# Mutating an antibody Fv against a bAvd-like protein

The target is a bAvd-like domain-containing protein from Gammaproteobacteria.

Target sequence: MSRQYRDAIISSEQMQIIKKFDTVVNYIYPIMQNAPRVHAVLRDKIINALFEQVDLFIKAGKSGQKSKLYLCDAGLANLRYLIRFATKSAQKIFTPRQHAVALTRISECGSMLNSWINKSK

Starting Fv, with VH and VL each numbered sequentially: VH: QVQLVQSGAEVKKPGSSVKVSCKASGGLNRFYEISWVRQAPGQGLEWMGGIIPKFGIRNYAQKFQGRVTITADESTSTAYMELSSLRSEDTAVYYCARMDLSEDSLDSFSVWGQGTMVTVSS VL: QSVLTQPPSVSGAPGQRVTISCTGGNSNIGGLGQVHWYQQLPGAAPKLLIYGNDERPSGVPDRFSGSQSGTSASLAITGLQADDEADYYCQSVSSDETDFFFGGGTQLTVL

A model of the two together, with the target as the first chain:
Amino acid sequence: MSRQYRDAIISSEQMQIIKKFDTVVNYIYPIMQNAPRVHAVLRDKIINALFEQVDLFIKAGKSGQKSKLYLCDAGLANLRYLIRFATKSAQKIFTPRQHAVALTRISECGSMLNSWINKSK
Amino acid sequence: QVQLVQSGAEVKKPGSSVKVSCKASGGLNRFYEISWVRQAPGQGLEWMGGIIPKFGIRNYAQKFQGRVTITADESTSTAYMELSSLRSEDTAVYYCARMDLSEDSLDSFSVWGQGTMVTVSS
Amino acid sequence: QSVLTQPPSVSGAPGQRVTISCTGGNSNIGGLGQVHWYQQLPGAAPKLLIYGNDERPSGVPDRFSGSQSGTSASLAITGLQADDEADYYCQSVSSDETDFFFGGGTQLTVL
Repeated sequence: MSRQYRDAIISSEQMQIIKKFDTVVNYIYPIMQNAPRVHAVLRDKIINALFEQVDLFIKAGKSGQKSKLYLCDAGLANLRYLIRFATKSAQKIFTPRQHAVALTRISECGSMLNSWINKSK
Repeated sequence: QVQLVQSGAEVKKPGSSVKVSCKASGGLNRFYEISWVRQAPGQGLEWMGGIIPKFGIRNYAQKFQGRVTITADESTSTAYMELSSLRSEDTAVYYCARMDLSEDSLDSFSVWGQGTMVTVSS
Repeated sequence: QSVLTQPPSVSGAPGQRVTISCTGGNSNIGGLGQVHWYQQLPGAAPKLLIYGNDERPSGVPDRFSGSQSGTSASLAITGLQADDEADYYCQSVSSDETDFFFGGGTQLTVL
């Protein structure tokens, strides 16, 4: 096995948080796909925020920089805002229960991120 | 292990109310949903409603709207279901059941209480 | 009337395979809907057997399996045992997740 294969191993924190964030994506994405066309802009913003969050987690793990972890936290806060907005202004996108499930899963990712921040230099 | 322990059997007269409790050994301060499901003798399972205590969200089956009230007390880790204007048709075993909103088993009832028999008779 | 339809009873001999169907009248099972299955032994509370159409909780033997196709879901039990004699329920949720539906139940008899 060459050295480059070993260097491709993802950090434990990065792997765990992305795996947990998959539960956020898997819950929200189908709801977005069924959103009425009138909400297409909001739908696209939420979908983009979901996948941008994954990118932020990857960059944080690859760089090892604490500043990248704070960007991950800002990304989660942005997702919480967008989902809350989709619940209030577009009742056909998220019901109150769907909002609670999404927030639950995002909060669990936030707890994992806080643990990761505390372990970083 | 998480356990749901329900209050004991009740005998009620028509027109009265019953309040069944469900104590969760793992607490209610996490992201849990507690639902109530009843089963009349020889009949199937019937969902009545549920509560997400952390968010204060309640949903009730249409059949029970106006007669059922579901509440929770996080300090005692206990959920409650109150059914008013009781009829003989309300004679059933009443179960509480829990789901973890963060798990892959979402929308399924992974943990059940032992059941509470409520008998409505004159 | 149940949103989910199950046969009232099925039977099989020890060691055989049985299936229990669960049919929705609309998109509750098809599309993005998921079906969950419960076993209820006599005098006991229901127990989650299958979630998300085909996932087994820890402790459920692999001779229990679930599947979904179109507007129908199916629970299969292989290697039938006397202790499998119970009532079986399918369950789903409405598309907005505000209503939960159980099938009418299927009584399994082991001959």

All structures and binding outcomes here come from computation, and none has been measured.

## 1. VH Glu33 and VL Phe100

Do VH Glu33 to Tyr and VL Phe100 to Tyr together push predicted affinity up or down?

Down, by a lot. Glu33, in CDR-H1, forms a salt bridge with target Arg97, which Phe100, in CDR-L3, only grazes. The variant cannot be placed reliably on the target. Losing the negative charge is a plausible cause, though either mutation could contribute.

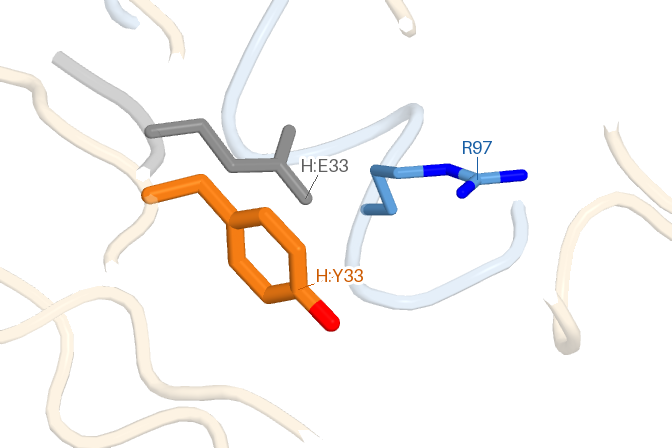
VH Glu33 to Tyr near target Arg97, with the old side chain gray, the new one orange and the target blue. Here and below, any dashes link polar atoms that lie close in one sampled model; the discussion ignores those that don't recur across predictions.

## 2. VH Glu33

Is VH Glu33 to Pro predicted to be neutral for binding?

No, it is very detrimental. Again the model finds no dependable binding position. Proline cannot pair with the charge of target Arg97, and its ring may also distort the backbone.

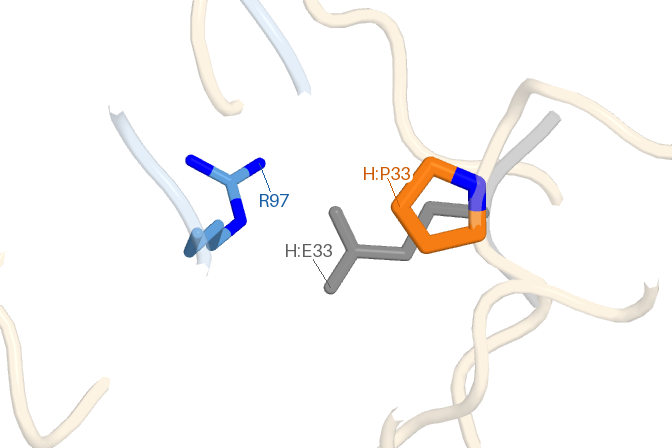
VH Glu33 to Pro near target Arg97, with the variant laid onto the earlier design's pose.

## 3. VH Leu101 and VL Phe100

Does the variant with VH Leu101 to Val and VL Phe100 to Tyr outperform the baseline in predicted binding?

No, it underperforms badly. Leu101, in CDR-H3, rests on target Val101 and Thr104, and its backbone hydrogen-bonds to target Arg105. The shorter valine may not reach that surface, but the variant's placement is uncertain, and Tyr100, shared with variant 1, could also be responsible.

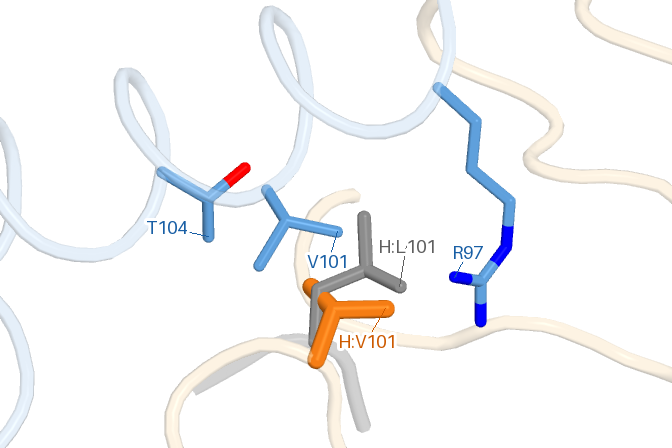
VH Leu101 to Val with target Arg97, Val101 and Thr104.

## 4. VL Leu32

True or false: with VL Leu32 to Val, predicted binding stays about equal to the baseline's?

True. Both side chains lie against target Pro30, so this CDR-L1 contact seems to tolerate a smaller hydrophobic residue. The baseline keeps leucine.

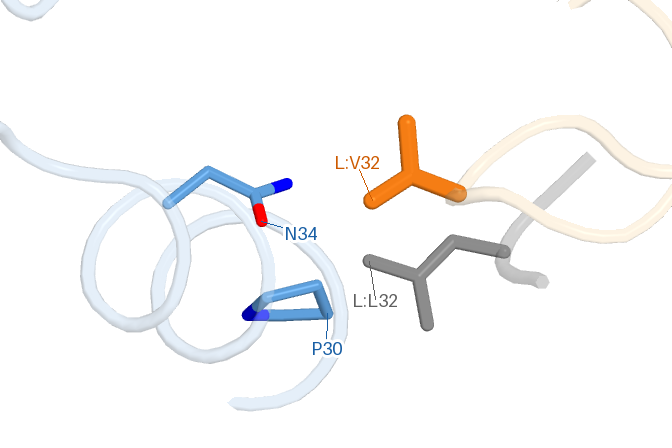
VL Leu32 to Val with target Pro30 and Asn34.

## 5. VH Lys54 and VL Asp99

Which way do VH Lys54 to Ala and VL Asp99 to His move predicted affinity?

Neither way, it seems. These positions, in CDR-H2 and CDR-L3, make no lasting target contact before or after. Elsewhere, VH Ile52 and the VL Glu97 backbone engage target Arg97, while VH Phe31 leaves target Ser107. Neither mutation is kept.

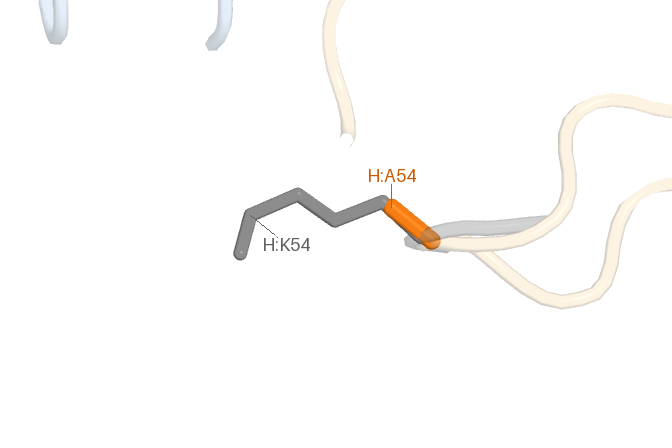
VH Lys54 to Ala, with no target residue close enough to draw.

## 6. VL Asp96 and VL Glu97

Are VL Asp96 to His and VL Glu97 to Val, taken together, expected to be neutral for binding?

No, they are detrimental. In CDR-L3, Asp96 only brushes target Thr95 and Gln98, whereas Glu97 hydrogen-bonds to target Tyr27 and forms a salt bridge with target Arg97. Valine can do neither, making it the likelier culprit, although the variant's position on the target is unresolved.

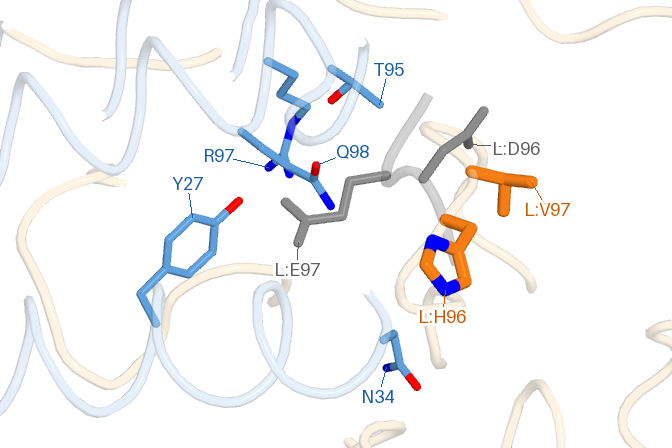
VL Glu97 to Val and VL Asp96 to His with target Tyr27, Asn34, Thr95, Arg97 and Gln98.

## 7. VH Phe55

Does VH Phe55 to Trp beat the baseline in modelled binding?

No, they perform alike. Tryptophan preserves this CDR-H2 position's packing against target Ala100 and Leu103, and adds hydrogen bonds to target Thr104 and the Ala100 backbone. CDR-L3 also gains contacts, but VH Ser102 loses its hydrogen bond to target Glu108. The changes may offset one another, and phenylalanine stays.

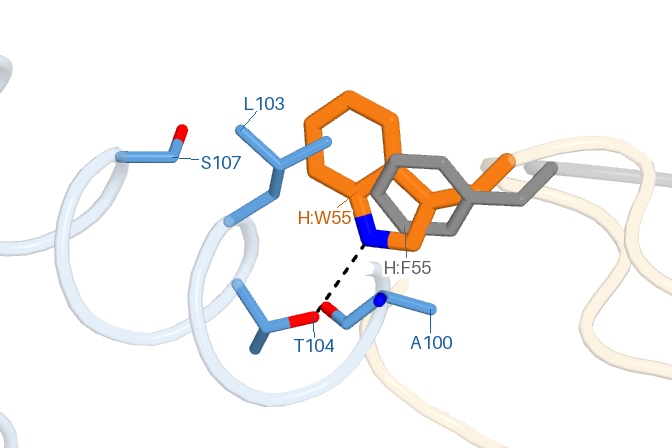
VH Phe55 to Trp with target Ala100, Leu103, Thr104 and Ser107.

## 8. VL Glu97

True or false: the VL Glu97 to Tyr variant and the baseline are predicted to bind about equally?

False; the variant is far worse. No convincing complex emerges. Tyrosine can hydrogen-bond, but it is bulky and uncharged, which suggests that the site between target Tyr27 and Arg97 prefers a carboxylate.

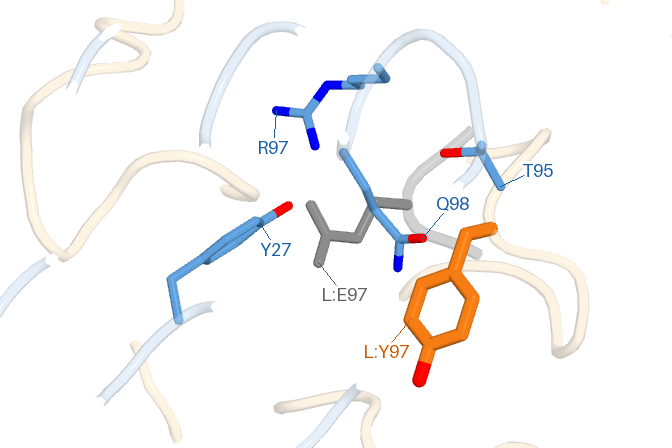
VL Glu97 to Tyr with target Tyr27, Thr95, Arg97 and Gln98.

## 9. VH Phe55 and VH Ser102

Would you expect VH Phe55 to Pro with VH Ser102 to Asn to raise or lower computed affinity?

Apparently neither. Pro55 gives up the packing against target Ala100 and Leu103, and Asn102, in CDR-H3, only skims target Glu108, to which serine hydrogen-bonds. VH Ile57 gains target Arg97, but VH Phe31 and Leu101 shed contacts. The tie is hard to explain from these changes, and the baseline stands.

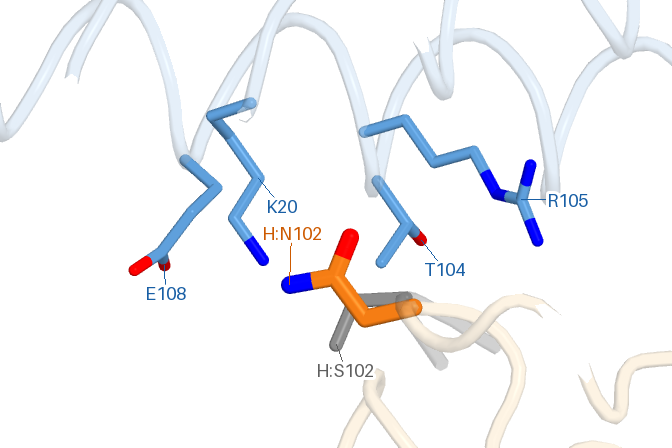
VH Ser102 to Asn with target Lys20, Thr104, Arg105 and Glu108.

## 10. VH Ser102 and VL Phe100

Is pairing VH Ser102 to Ile with VL Phe100 to Ile a neutral change in the predictions?

No, it is detrimental. Ile102 cannot make serine's hydrogen bond to target Glu108, but variant 9 tolerates losing that bond. Isoleucine's branching near the backbone, or removal of the VL aromatic ring near target Arg97, may matter more. With no trustworthy model of the complex, the cause stays open.

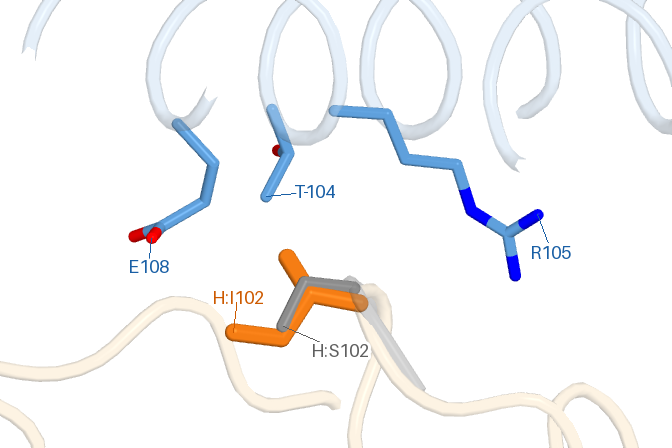
VH Ser102 to Ile with target Thr104, Arg105 and Glu108.

## 11. VH Ile57

Does the VH Ile57 to Val variant outperform the baseline in predicted binding?

Yes, it does. In CDR-H2, isoleucine contacts target Pro96, while valine contacts both Pro96 and Arg97. The smaller side chain may let the loop settle closer to the target helix. This variant becomes the baseline.

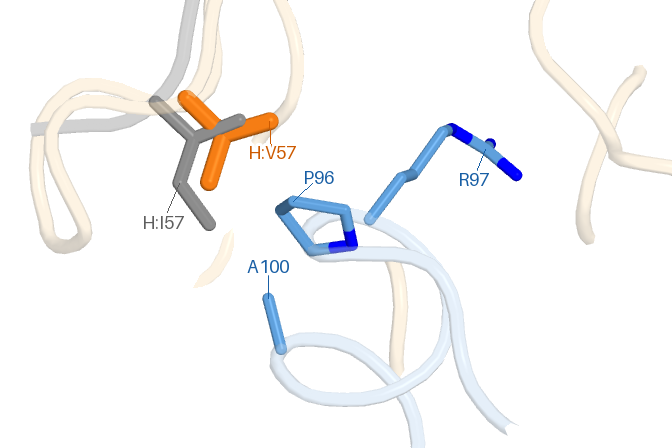
VH Ile57 to Val with target Pro96, Arg97 and Ala100.

## 12. VL Leu32

True or false: VL Leu32 to Phe leaves predicted binding about where it is?

True. The ring retains target Pro30 and reaches target Asn34, while the VL Asp96 backbone gains a hydrogen bond to target Thr95. As with valine, size seems to matter little here, and leucine stays.

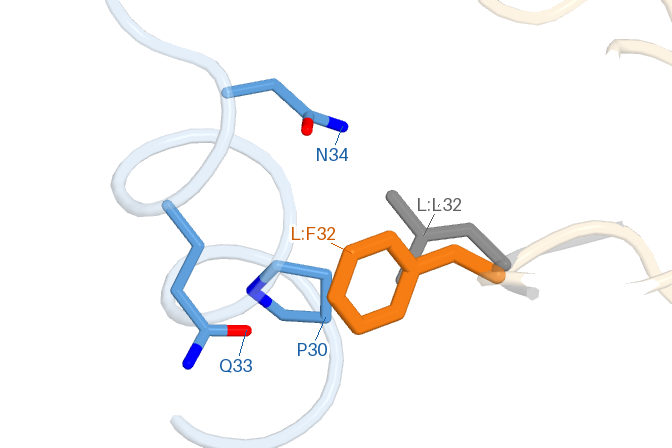
VL Leu32 to Phe with target Pro30, Gln33 and Asn34.

## 13. VH Glu103 and VH Leu106

Do VH Glu103 to Ala and VH Leu106 to Pro send modelled affinity up or down?

Up. CDR-H3 position 103 hydrogen-bonds to target Arg105 through its backbone, which alanine preserves. Pro106 loses leucine's contact with target Tyr27, keeps target Val101 and adds a backbone hydrogen bond to target Arg97.

The backbones of VL Ser95 and Asp96 gain bonds to target Gln98 and Thr95, respectively, while target Arg97 loses its VH Asp107 salt bridge and VH Val57 contact. A better-seated loop could explain the gain, though neither mutation is tested alone. Both join the baseline.

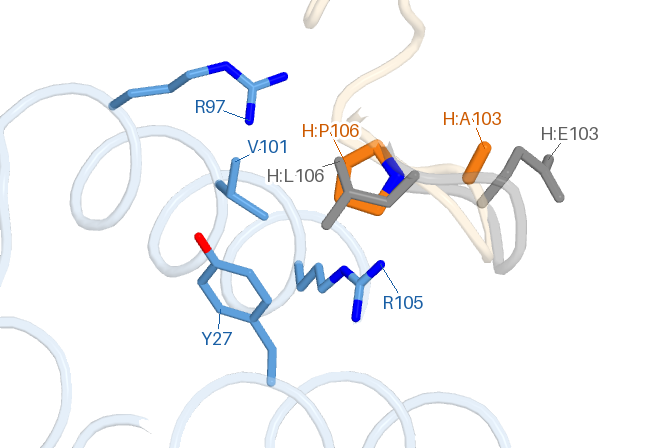
VH Leu106 to Pro and VH Glu103 to Ala with target Tyr27, Arg97, Val101 and Arg105.

## 14. VH Phe31 and VH Ser102

Is VH Phe31 to Asn with VH Ser102 to Leu expected to be neutral for binding?

No, it is beneficial. In CDR-H1, Phe31 covers target Thr104, Ser107 and Glu108, while Asn31 keeps only Thr104. Leu102 trades serine's hydrogen bond for packing against target Thr104, Arg105 and Glu108, and VL Glu97 gains a hydrogen bond to target Gln98.

Shrinking position 31 may make room for leucine, which can lie along the carbon stems of those charged side chains. Isoleucine in variant 10 has a different shape and different partners. Both mutations are carried forward, with the credit belonging to the pair.

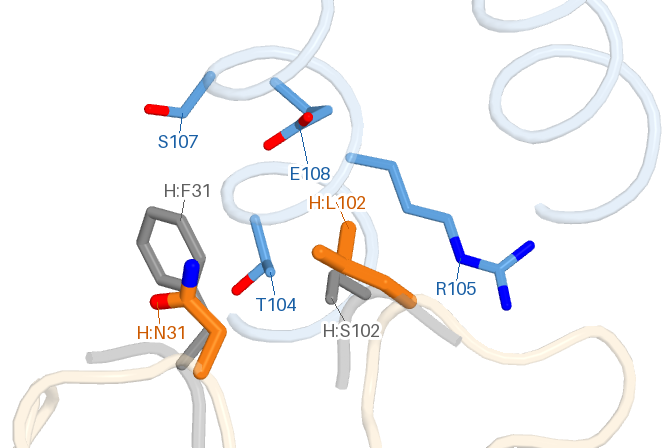
VH Ser102 to Leu and VH Phe31 to Asn with target Thr104, Arg105, Ser107 and Glu108.

## 15. VH Asp104

Does VH Asp104 to Pro surpass the baseline in computed binding?

Yes, it does. Both residues make only glancing contact with target Arg105, so the contacts do not explain it. Proline may stiffen CDR-H3 in a suitable shape. It enters the baseline.

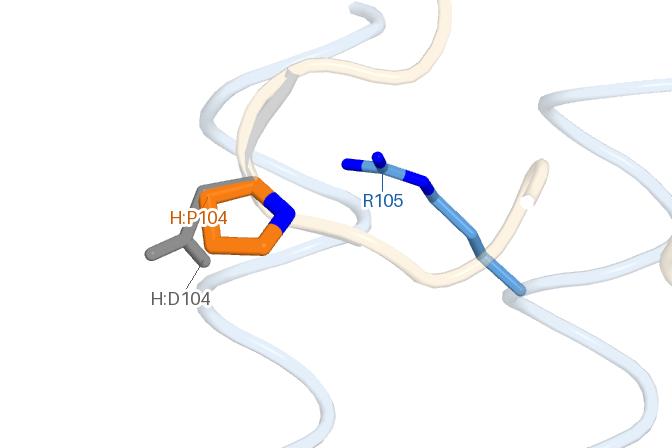
VH Asp104 to Pro near target Arg105.

## 16. VL Pro57 and VL Glu97

True or false: with VL Pro57 to Ala and VL Glu97 to Gly, predicted binding roughly matches the baseline's?

False; the variant is worse. Position 57, in CDR-L2, has no stable target contact either way. Glycine removes Glu97's hydrogen bonds to target Tyr27 and Gln98 and its salt bridge to target Arg97, probably causing the decline. A restored VH Asp107 salt bridge and added VL Leu32 packing do not compensate.

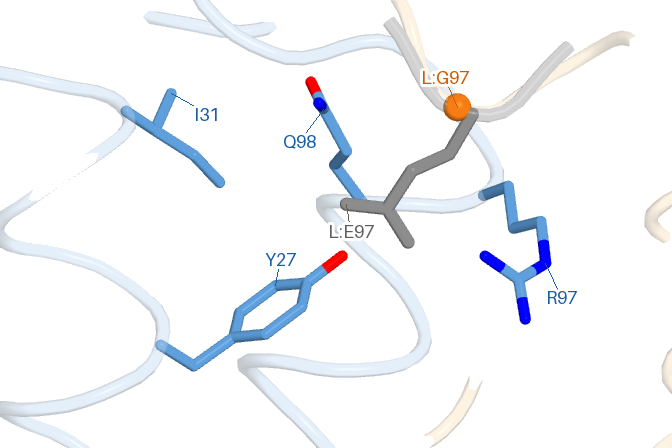
VL Glu97 to Gly with target Tyr27, Ile31, Arg97 and Gln98.

## 17. VH Asn31 and VH Glu33

In which direction do VH Asn31 to Ala and VH Glu33 to Tyr shift predicted affinity?

Sharply down. Ala31 still touches target Thr104 and Tyr33 still lies against target Arg97, but the salt bridge is gone, as is VL Glu97's hydrogen bond to target Gln98. Together with variants 1 and 2, this suggests that packing cannot replace the charge at position 33.

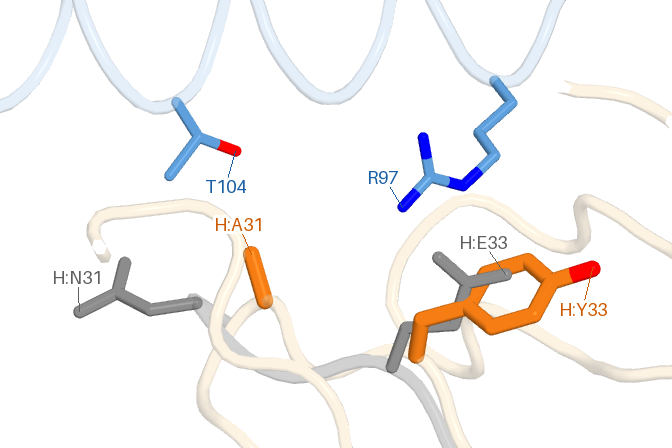
VH Glu33 to Tyr and VH Asn31 to Ala with target Arg97 and Thr104.

## What the target favors

The best design is variant 15, confidently modelled and predicted to bind far better than the start. Its mutations are all in VH: Phe31 to Asn, Ile57 to Val, Ser102 to Leu, Glu103 to Ala, Asp104 to Pro and Leu106 to Pro.

Final sequence: VH: QVQLVQSGAEVKKPGSSVKVSCKASGGLNRNYEISWVRQAPGQGLEWMGGIIPKFGVRNYAQKFQGRVTITADESTSTAYMELSSLRSEDTAVYYCARMDLLAPSPDSFSVWGQGTMVTVSS VL: QSVLTQPPSVSGAPGQRVTISCTGGNSNIGGLGQVHWYQQLPGAAPKLLIYGNDERPSGVPDRFSGSQSGTSASLAITGLQADDEADYYCQSVSSDETDFFFGGGTQLTVL

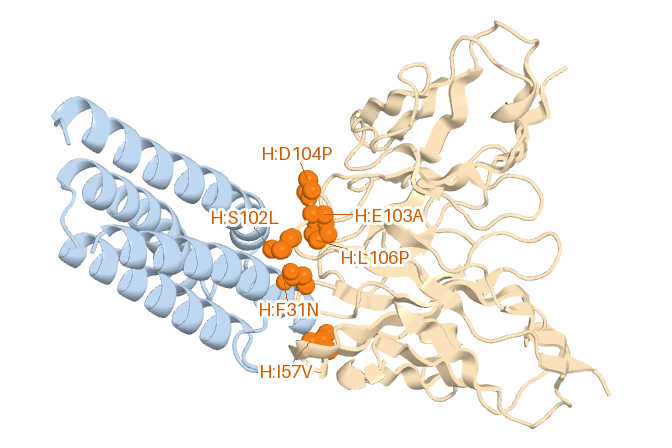
The whole final complex, with the target pale blue, the binder pale orange and side chains that differ from the start as orange spheres.

Above all, the predictions favor glutamates at VH 33 and VL 97. Both pair with target Arg97, and the VL glutamate also hydrogen-bonds to target Tyr27 and Gln98.

Along the helical surface from target Pro96 to Glu108, they favor nonpolar side chains: valine at VH 57, leucine at VH 101, and leucine at VH 102 alongside the small Asn31. CDR-H3 does well with Ala103, Pro104 and Pro106, bonding to target Arg97 and Arg105 through its backbone. VH 55 and VL 32 appear tolerant of different sizes.

The predictions weigh most clearly against replacing either key glutamate with an uncharged residue. Changing VL Phe100 also warrants caution, since every such variant fares worse, although always with a second mutation present.